# Nanobody design against an alphaproteobacterial RES domain-containing protein

The target is a RES domain-containing protein from Alphaproteobacteria, and the sequence used may be a single domain of it.

Target sequence: MSTINWYGQSGRHFLCELYELAWTEFNPVSAVYILSRVSTLLPNGGSQHTALYVGETESLVDRLNSGTVNHDGLKRALKAGATHVGIYRIDDPVQRVAIETDLRHSLDPICNRQSVPTLLGDLLTKA

Starting nanobody (VHH): QVQLQESGGGLVQPGGSLRLSCAASGTTSRMFNAGWYRQAPGKERELVASIILDWYTKYAESVEGRFTISRDNVKNTLYLQMNSLKPEDTAMYYCRDKGSGSWGQGTQVTVSS

The predicted pose of the binder on its target:
């Protein structure tokens, strides 16, 4: 089982289980999840990832395997090259939302944004 | 509940081709995250091809370049085009809707000279 560390705005790190999206069937467990692409392959066989989307769910299978046709964040992440998901299992809904927020604020994933920042948006939205 | 029905298996010679179909029906009209699995005698089922939406695909190394998964959203049907078949591809092939966890009953593929 592969793992990846992600760091929150609080300075906490979260050791996540790492899975390939298209090759994994998920259980109906509650978690914070981080969609990512590989950005650097390491000589030791490990890798560095770029986080593309952070979310939380009561049920991973419902979010990642079944209900995601209407999930704009997952669709955007897949189009941006997501290949993996990091899973941090946590049952308590208050803690789960707090951890999702801590990670999302630190990582600032492009696929969580409602709009492109003003300067970058001018470059990307040019007609 | 999603109900799945496979078809298209059969006996072919090495180097031949088959096209498997998996028709889905039930409350969910689309198989958002689906795959083809196979099970040879005495072995566990293994995933050989996977699709998310209708374009995000991944294959087992042993079939990459020879097999192609696709989906027709209008017919709600999953396909597996199998080319350059080898004796080691002999197995019962199953489709699976990963969201509901539903399996089809399977269709036999036998590659033999």
């Amino acid at each position: 089982m592969s793992t990846i560390n992600w760091y929150g705005q609080s300075g906490r790190h979260f050791l996540c289980e790492l899975y390939e999206l298209a090759w994994t069937e998920f259980n109906p467990v509650s978690a914070v999840y981080i969609l990512s692409r590989v950005s650097t392959l390491l000589p030791n066989g490990g890798s560095q990832h770029t986080a593309l989307y952070v979310g939380e769910t009561e049920s991973l299978v419902d979010r990642l395997n079944s209900g995601t046709v209407n999930h704009d964040g997952l669709k955007r992440a897949l189009k941006a090259g997501a290949t993996h998901v990091g899973i941090y299992r946590i049952d308590d809904p208050v803690q789960r939302v707090a951890i999702e927020t801590d990670l999302r604020h630190s990582l600032d994933p492009i696929c969580n944004r409602q709009s492109v920042p003003t300067l970058l948006g001018d470059l990307l939205t040019k007609a | 509940q999603v109900q799945l029905q496979e078809s298209g298996g059969g006996l072919v010679q090495p180097g031949g081709s088959l096209r498997l179909s998996c028709a889905a029906s039930g409350t969910t009209s689309r198989m958002f995250n689906a795959g083809w699995y196979r099970q040879a005698p005495g072995k566990e089922r293994e995933l050989v091809a996977s699709i998310i939406l209708d374009w995000y695909t991944k294959y087992a190394e042993s079939v990459e370049g020879r097999f192609t998964i696709s989906r027709d959203n209008v017919k709600n049907t999953l396909y597996l085009q199998m080319n350059s078949l080898k004796p080691e591809d002999t197995a019962m092939y199953y489709c699976r809707d990963k969201g509901s966890g539903s399996w089809g009953q399977g269709t036999q593929v036998t590659v033999s000279s």

The site spans target residues Glu20 to Glu25, Val61 to Val69 and Lys75 to Thr83, mixing loops, helices and short pieces of strand. Numbering runs sequentially along each chain and follows no antibody scheme. All structures here are models, and all effects on binding are predicted from them, not measured.

Each trial edits the reference, meaning the best nanobody so far. Edited residues always belong to the binder, and the partners they contact belong to the target.

## Trial 1

F32W enlarges a CDR1 ring that rests against target Thr68. The edit seems to hurt predicted binding. Trp32 meets Val69 instead, while binder Asn33 loses target Leu64 and Asn65. The bulkier indole may displace its neighbor.

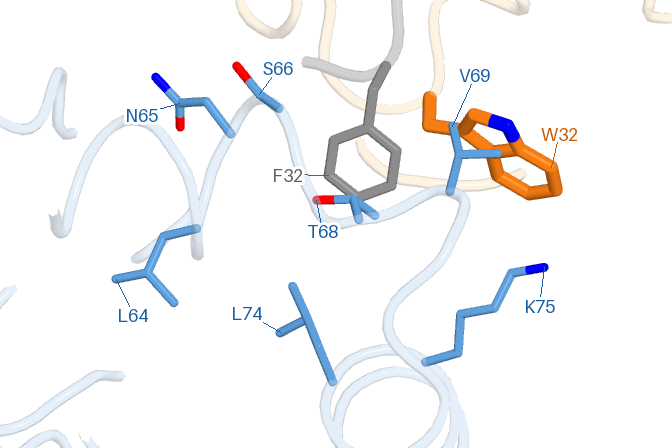
F32W near Thr68 and Val69, with the old side chain gray, the new one orange and target residues blue. These views use one predicted model apiece and draw its polar contacts as dashes; some don't hold up in repeat predictions, and the text doesn't count them.

## Trial 2

L53I alters a CDR2 leucine lying against target Lys75. It appears beneficial to predicted binding and becomes the reference. Ile53 only grazes Lys75 and Leu78, so the contacts do not explain the gain.

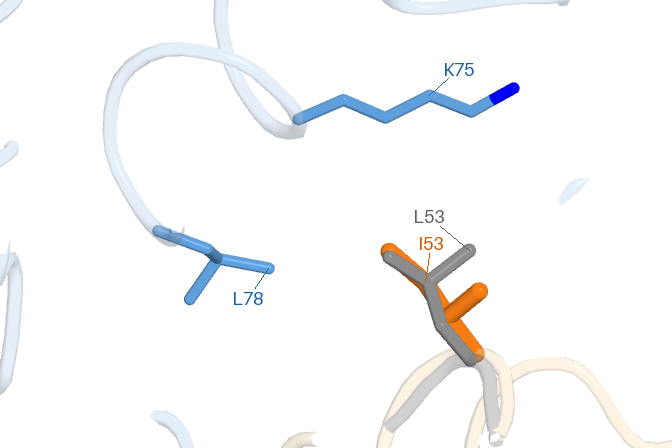
L53I with target Lys75 and Leu78.

## Trial 3

R30G/N33Y/R96G changes CDR1 Arg30, which has no lasting contact, CDR1 Asn33, which touches target Asn65, and CDR3 Arg96, which forms a salt bridge with Glu25. With these edits, binding is expected to weaken greatly. The nanobody shifts, Tyr33 hydrogen-bonds to the Leu21 backbone, and neither glycine holds the target. The lost charge pair and the bulk at 33 are both plausible causes.

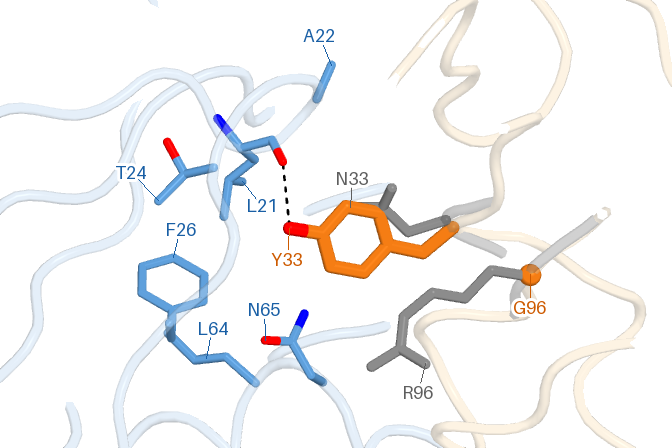
N33Y and R96G near target Leu21, Leu64 and Asn65, with the old binder laid onto the new pose.

## Trial 4

R30S/F32I/S100R replaces Arg30 and CDR3 Ser100, neither in steady contact, and Phe32, which in this reference lies against target Ser66, Gly67 and Leu74. The predicted effect is an improvement, and all three edits carry forward.

Ile32 settles against Thr68 and Val69, and Arg100 reaches Ser66 and hydrogen-bonds to its backbone. Ser30 makes no steady contact. Binder Asn33 gains a hydrogen bond to target Thr68, and the binder's Gly99 backbone gains one to Glu25, which binder Tyr37 releases. A compact side chain at 32 and a long donor at 100 may suit this loop, but neither is tested alone.

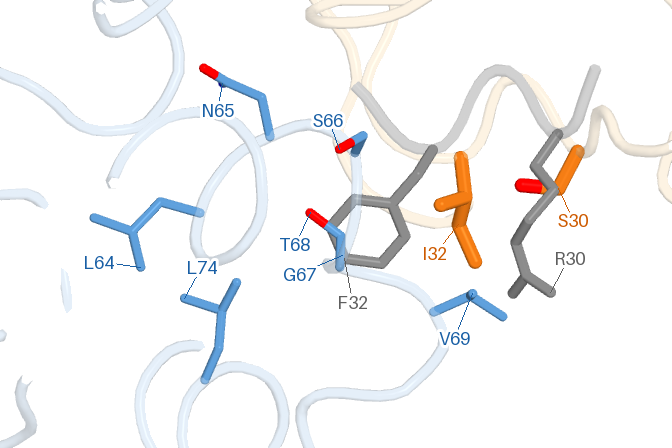
F32I and R30S with target Ser66, Thr68 and Val69.

## Trial 5

K58R swaps a CDR2 lysine that forms a salt bridge with target Glu20 and leans on Ala22 and Trp23. It seems not to matter for predicted binding, and Lys58 stays. Arg58 keeps the Ala22 and Trp23 contacts without the salt bridge, suggesting that the long side chain's packing counts for more than that pairing.

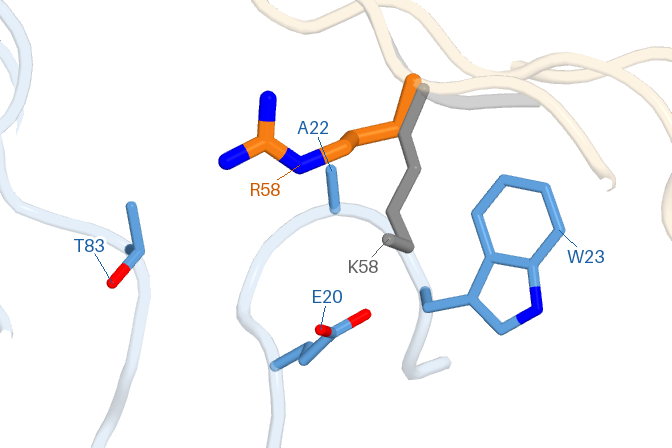
K58R with target Glu20, Ala22 and Trp23.

## Trial 6

S50T/I53V/R100D edits CDR2 Ser50, which hydrogen-bonds to the target's Ala22 backbone and touches Trp23, along with Ile53 at Lys75 and Arg100 at Ser66. The set appears highly detrimental to predicted binding. No reliable pose emerges. Threonine may crowd position 50, and aspartate cannot donate arginine's hydrogen bond, but the causes are not separable.

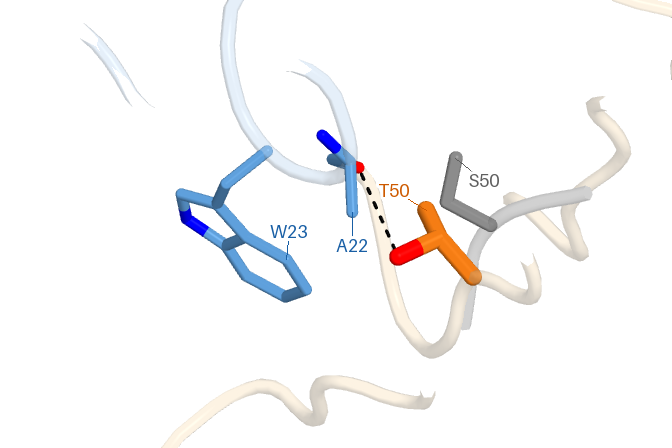
S50T with target Ala22 and Trp23.

## Trial 7

Y56Q replaces a CDR2 tyrosine that lies against target Ala22 and Leu78 and hydrogen-bonds to the Ala82 backbone. If it is introduced, binding is predicted to weaken sharply. Gln56 keeps the hydrogen bond and touches Thr83, but leaves Ala22 and Leu78. The ring's cover over this nonpolar patch probably matters, since the hydrogen bond alone does not suffice.

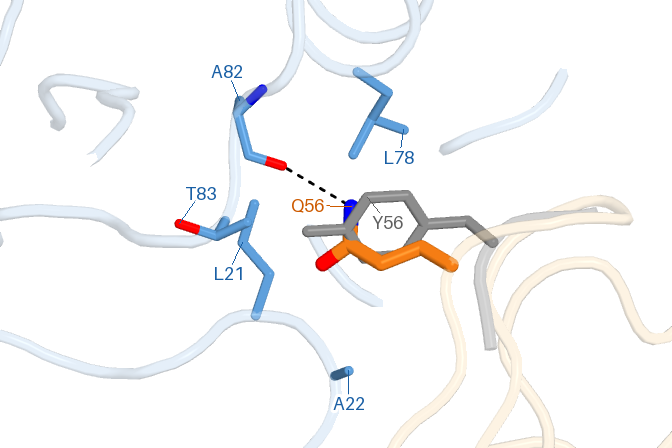
Y56Q with target Ala22, Leu78, Ala82 and Thr83.

## Trial 8

I52F puts a ring where a CDR2 isoleucine nestles against target Ala22 and Leu78. The computed effect, judged against the reference, is a large reduction. The model finds no convincing placement. As both residues are hydrophobic, the likely problem is shape: the space seems closely fitted to isoleucine.

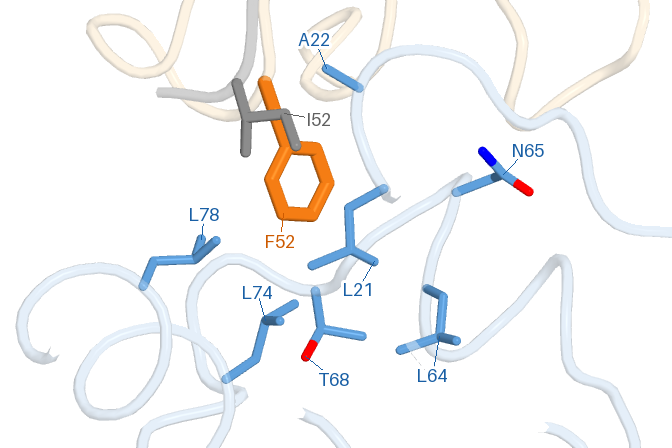
I52F with target Leu21, Ala22 and Leu78.

## Trial 9

N33S/W55F/R100T shortens three side chains. Asn33 touches target Asn65 and hydrogen-bonds to Thr68 and the Leu64 backbone, CDR2 Trp55 covers Leu78 and Lys79, and Arg100 holds Ser66. The combination seems to hurt predicted binding.

Phe55 keeps both partners, but Ser33 engages only Asn65 and Thr100 has no steady contact. The shorter polar residues probably cannot reach as far, though a cost from the smaller ring is not excluded.

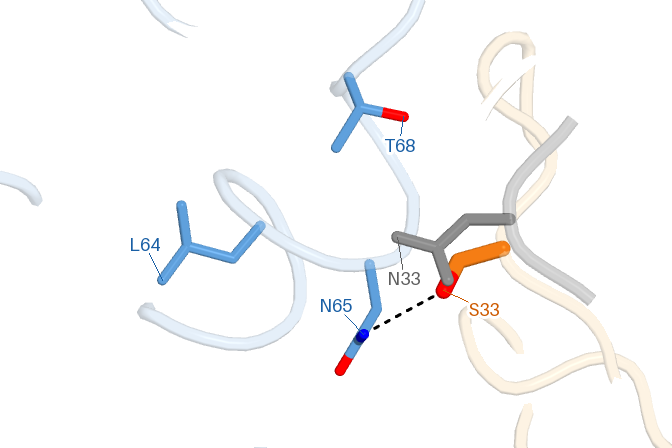
N33S with target Leu64, Asn65 and Thr68.

## Trial 10

I32L/R96L/R100P changes the residues facing target Thr68 and Val69, Glu25, and Ser66, respectively. It appears strongly detrimental to predicted binding, and no dependable pose results. Leucine cannot form the Glu25 salt bridge, and proline donates no hydrogen bond and constrains the loop, so either could contribute.

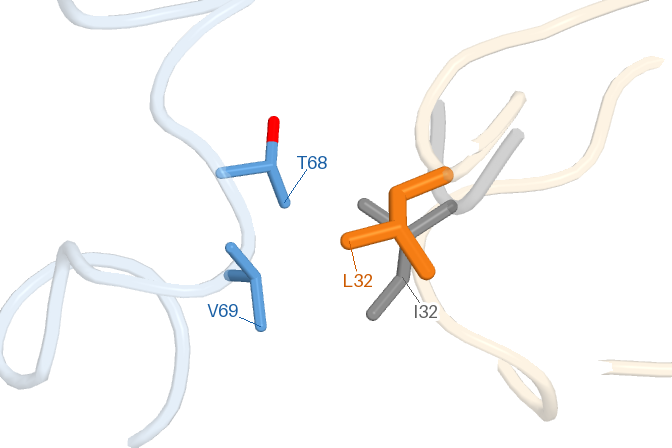
I32L with target Thr68 and Val69.

## Trial 11

I32L/Y56I/G99L edits Ile32 at target Thr68 and Val69, Tyr56 at Ala22, Leu78 and Ala82, and CDR3 Gly99, whose backbone hydrogen-bonds to Glu25. With these edits, binding should fall steeply according to the model. The pose is uncertain. Losing the ring at 56 may explain this, as may adding a side chain at 99.

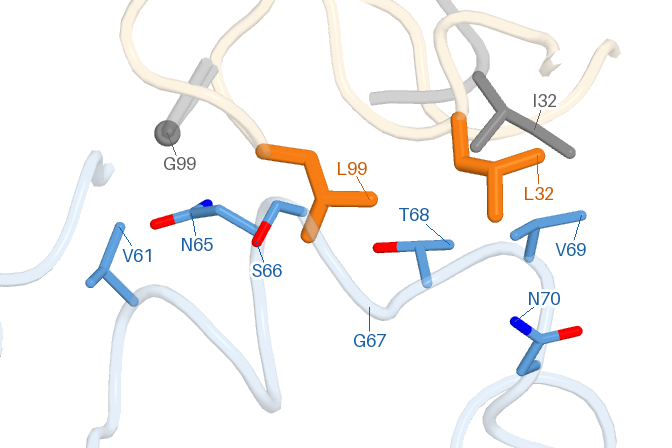
G99L and I32L near target Asn65, Thr68 and Val69, with the variant laid onto the earlier design's pose.

## Trial 12

S50N/Y56F/Y59Q alters Ser50 at target Ala22 and Trp23, Tyr56 at Ala22, Leu78 and Ala82, and CDR2 Tyr59, which just brushes Trp23. The predicted effect is a large reduction.

Asn50 and Gln59 keep their predecessors' contacts. Phe56 still covers Ala22 and Leu78 but lacks the hydroxyl to bond with Ala82. Binder Asn33 and Lys98 also lose hydrogen bonds. Tyrosine may need both ring and hydroxyl, although the other edits could be responsible.

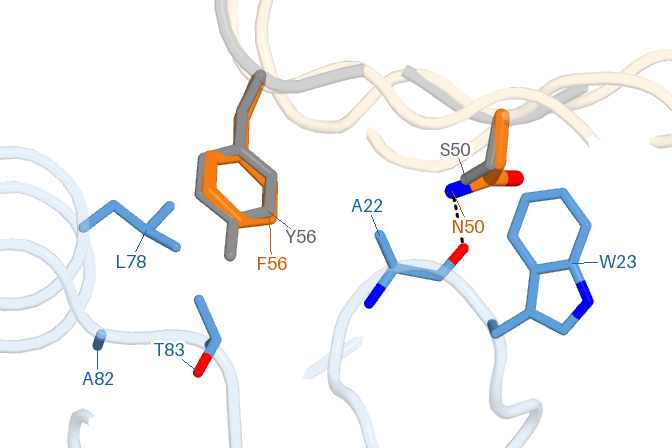
Y56F and S50N with target Ala22, Trp23, Leu78 and Ala82.

## Trial 13

I32F/I52K/Y56F restores the original ring opposite target Thr68 and Val69, and edits both Ile52 and Tyr56 on the Ala22 and Leu78 patch. The set seems to hurt predicted binding badly, leaving no trustworthy pose. Burying a lysine charge against nonpolar residues is one likely cost.

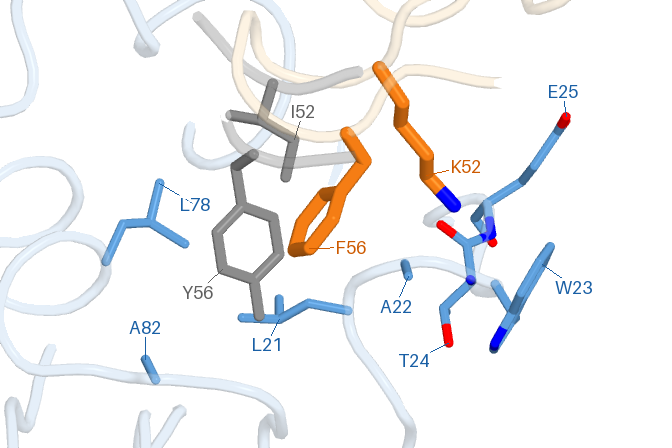
Y56F and I52K with target Ala22, Leu78 and Ala82.

## Trial 14

S50F/K58W/R96F places aromatics at Ser50 and Lys58, both against target Ala22 and Trp23, and at Arg96, the partner of Glu25. It appears very detrimental to modelled binding. No clear docking is found. The rings may overfill the space beside Trp23, and the edits also remove the charges that pair with Glu20 and Glu25.

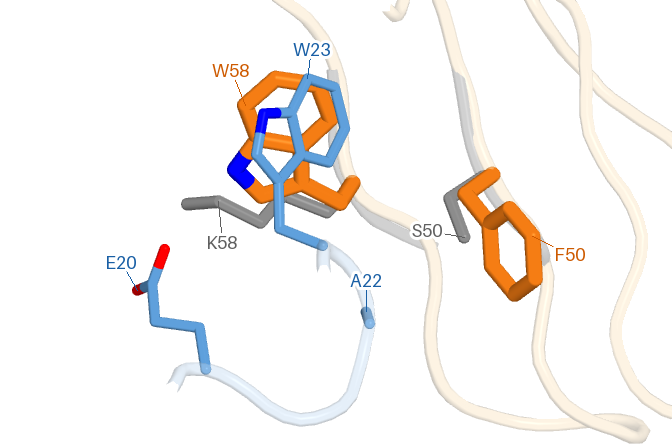
K58W and S50F near target Glu20, Ala22 and Trp23, with the variant laid onto the earlier design's pose.

## Trial 15

S50V/I52V/Y56F changes three residues around target Ala22: Ser50 bonds to its backbone, while Ile52 and Tyr56 also touch Leu78. If these edits are made, binding is expected to weaken greatly. The complex cannot be modelled with confidence. Modest changes may add up here, with two hydroxyls gone and less nonpolar bulk at 52.

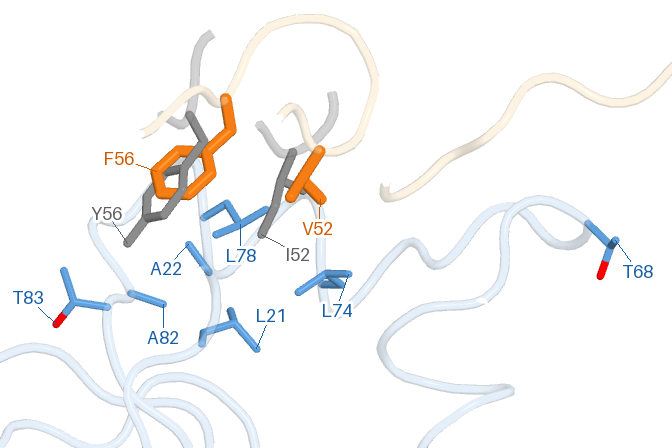
Y56F and I52V with target Ala22, Leu78 and Ala82.

## Trial 16

I53S/R96E/G99N edits Ile53, at target Lys75, and Arg96 and Gly99, which both engage Glu25. The computed effect is a large reduction. The pose shifts: Glu96 has no steady partner, Ser53 skims Leu78 and Lys79, and Asn99 only brushes Leu78 and the stretch from Asn65 to Val69. Repulsion between binder Glu96 and target Glu25 plausibly contributes.

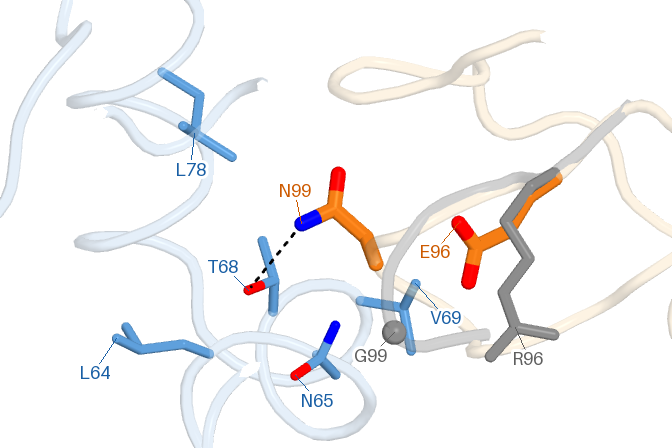
G99N and R96E near target Asn65, Thr68 and Leu78, with the old binder laid onto the new pose.

## Trial 17

S30G/I52Q/K58S replaces Ser30, which has no steady contact, Ile52 at target Ala22 and Leu78, and Lys58 at Glu20, Ala22 and Trp23. It seems to hurt predicted binding severely, and the placement is unreliable. Glutamine probably suits the nonpolar patch poorly, and serine lacks lysine's reach.

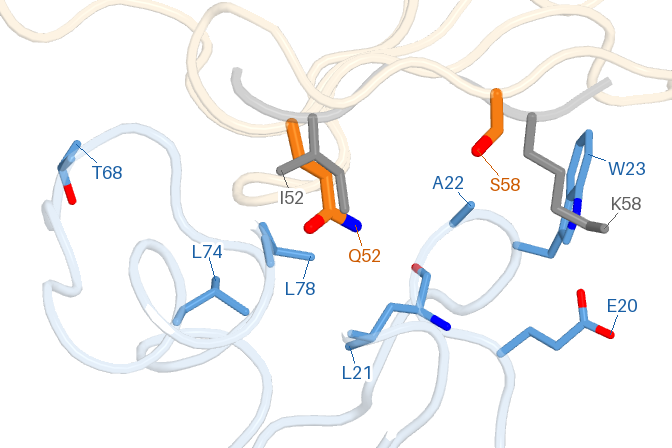
I52Q and K58S with target Glu20, Ala22, Trp23 and Leu78.

## Final design and what the target favors

The best design is the reference from trial 4, carrying R30S/F32I/L53I/S100R. It is predicted to bind better than the starting nanobody, with a confidently modelled interface.

Final sequence: QVQLQESGGGLVQPGGSLRLSCAASGTTSSMINAGWYRQAPGKERELVASIIIDWYTKYAESVEGRFTISRDNVKNTLYLQMNSLKPEDTAMYYCRDKGRGSWGQGTQVTVSS

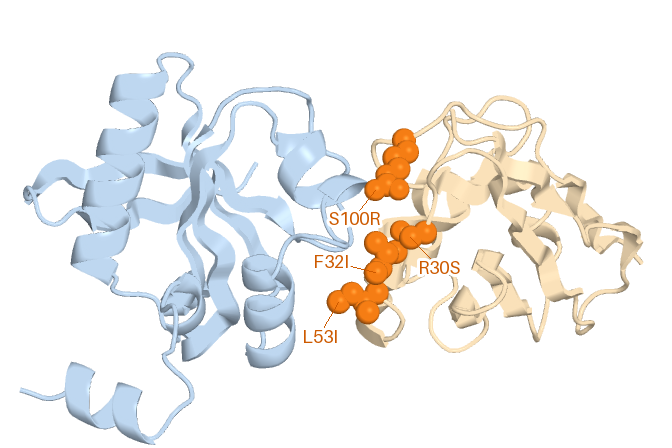
The final complex, with the target pale blue, the binder pale orange and side chains that differ from the start as orange spheres.

The predictions favor close nonpolar packing by CDR2 over target Ala22 and Leu78. Binder Ile52 and Tyr56 have the clearest support, since a single edit at either is very costly. Beside them, Ile53 is preferred to leucine at target Lys75, and Trp55 covers Leu78 and Lys79. At target Ala22 and Trp23, the models favor a small hydrogen-bonding residue at binder position 50 and a long one, lysine or arginine, at 58. Framework Leu47 and Ala60 also touch Trp23, and binder Lys98 bonds to the Ala22 backbone, but none of these is varied.

The remaining preferences rest mostly on combined edits and are less certain. Target Leu64 to Val69 is best matched by compact Ile32, hydrogen-bonding Asn33 and far-reaching Arg100, and target Glu25 by positive Arg96 and the backbone of Gly99. The predictions argue against tryptophan at 32, bulky or polar replacements at 52, losing the ring at 56, and removing or reversing the charge at 96.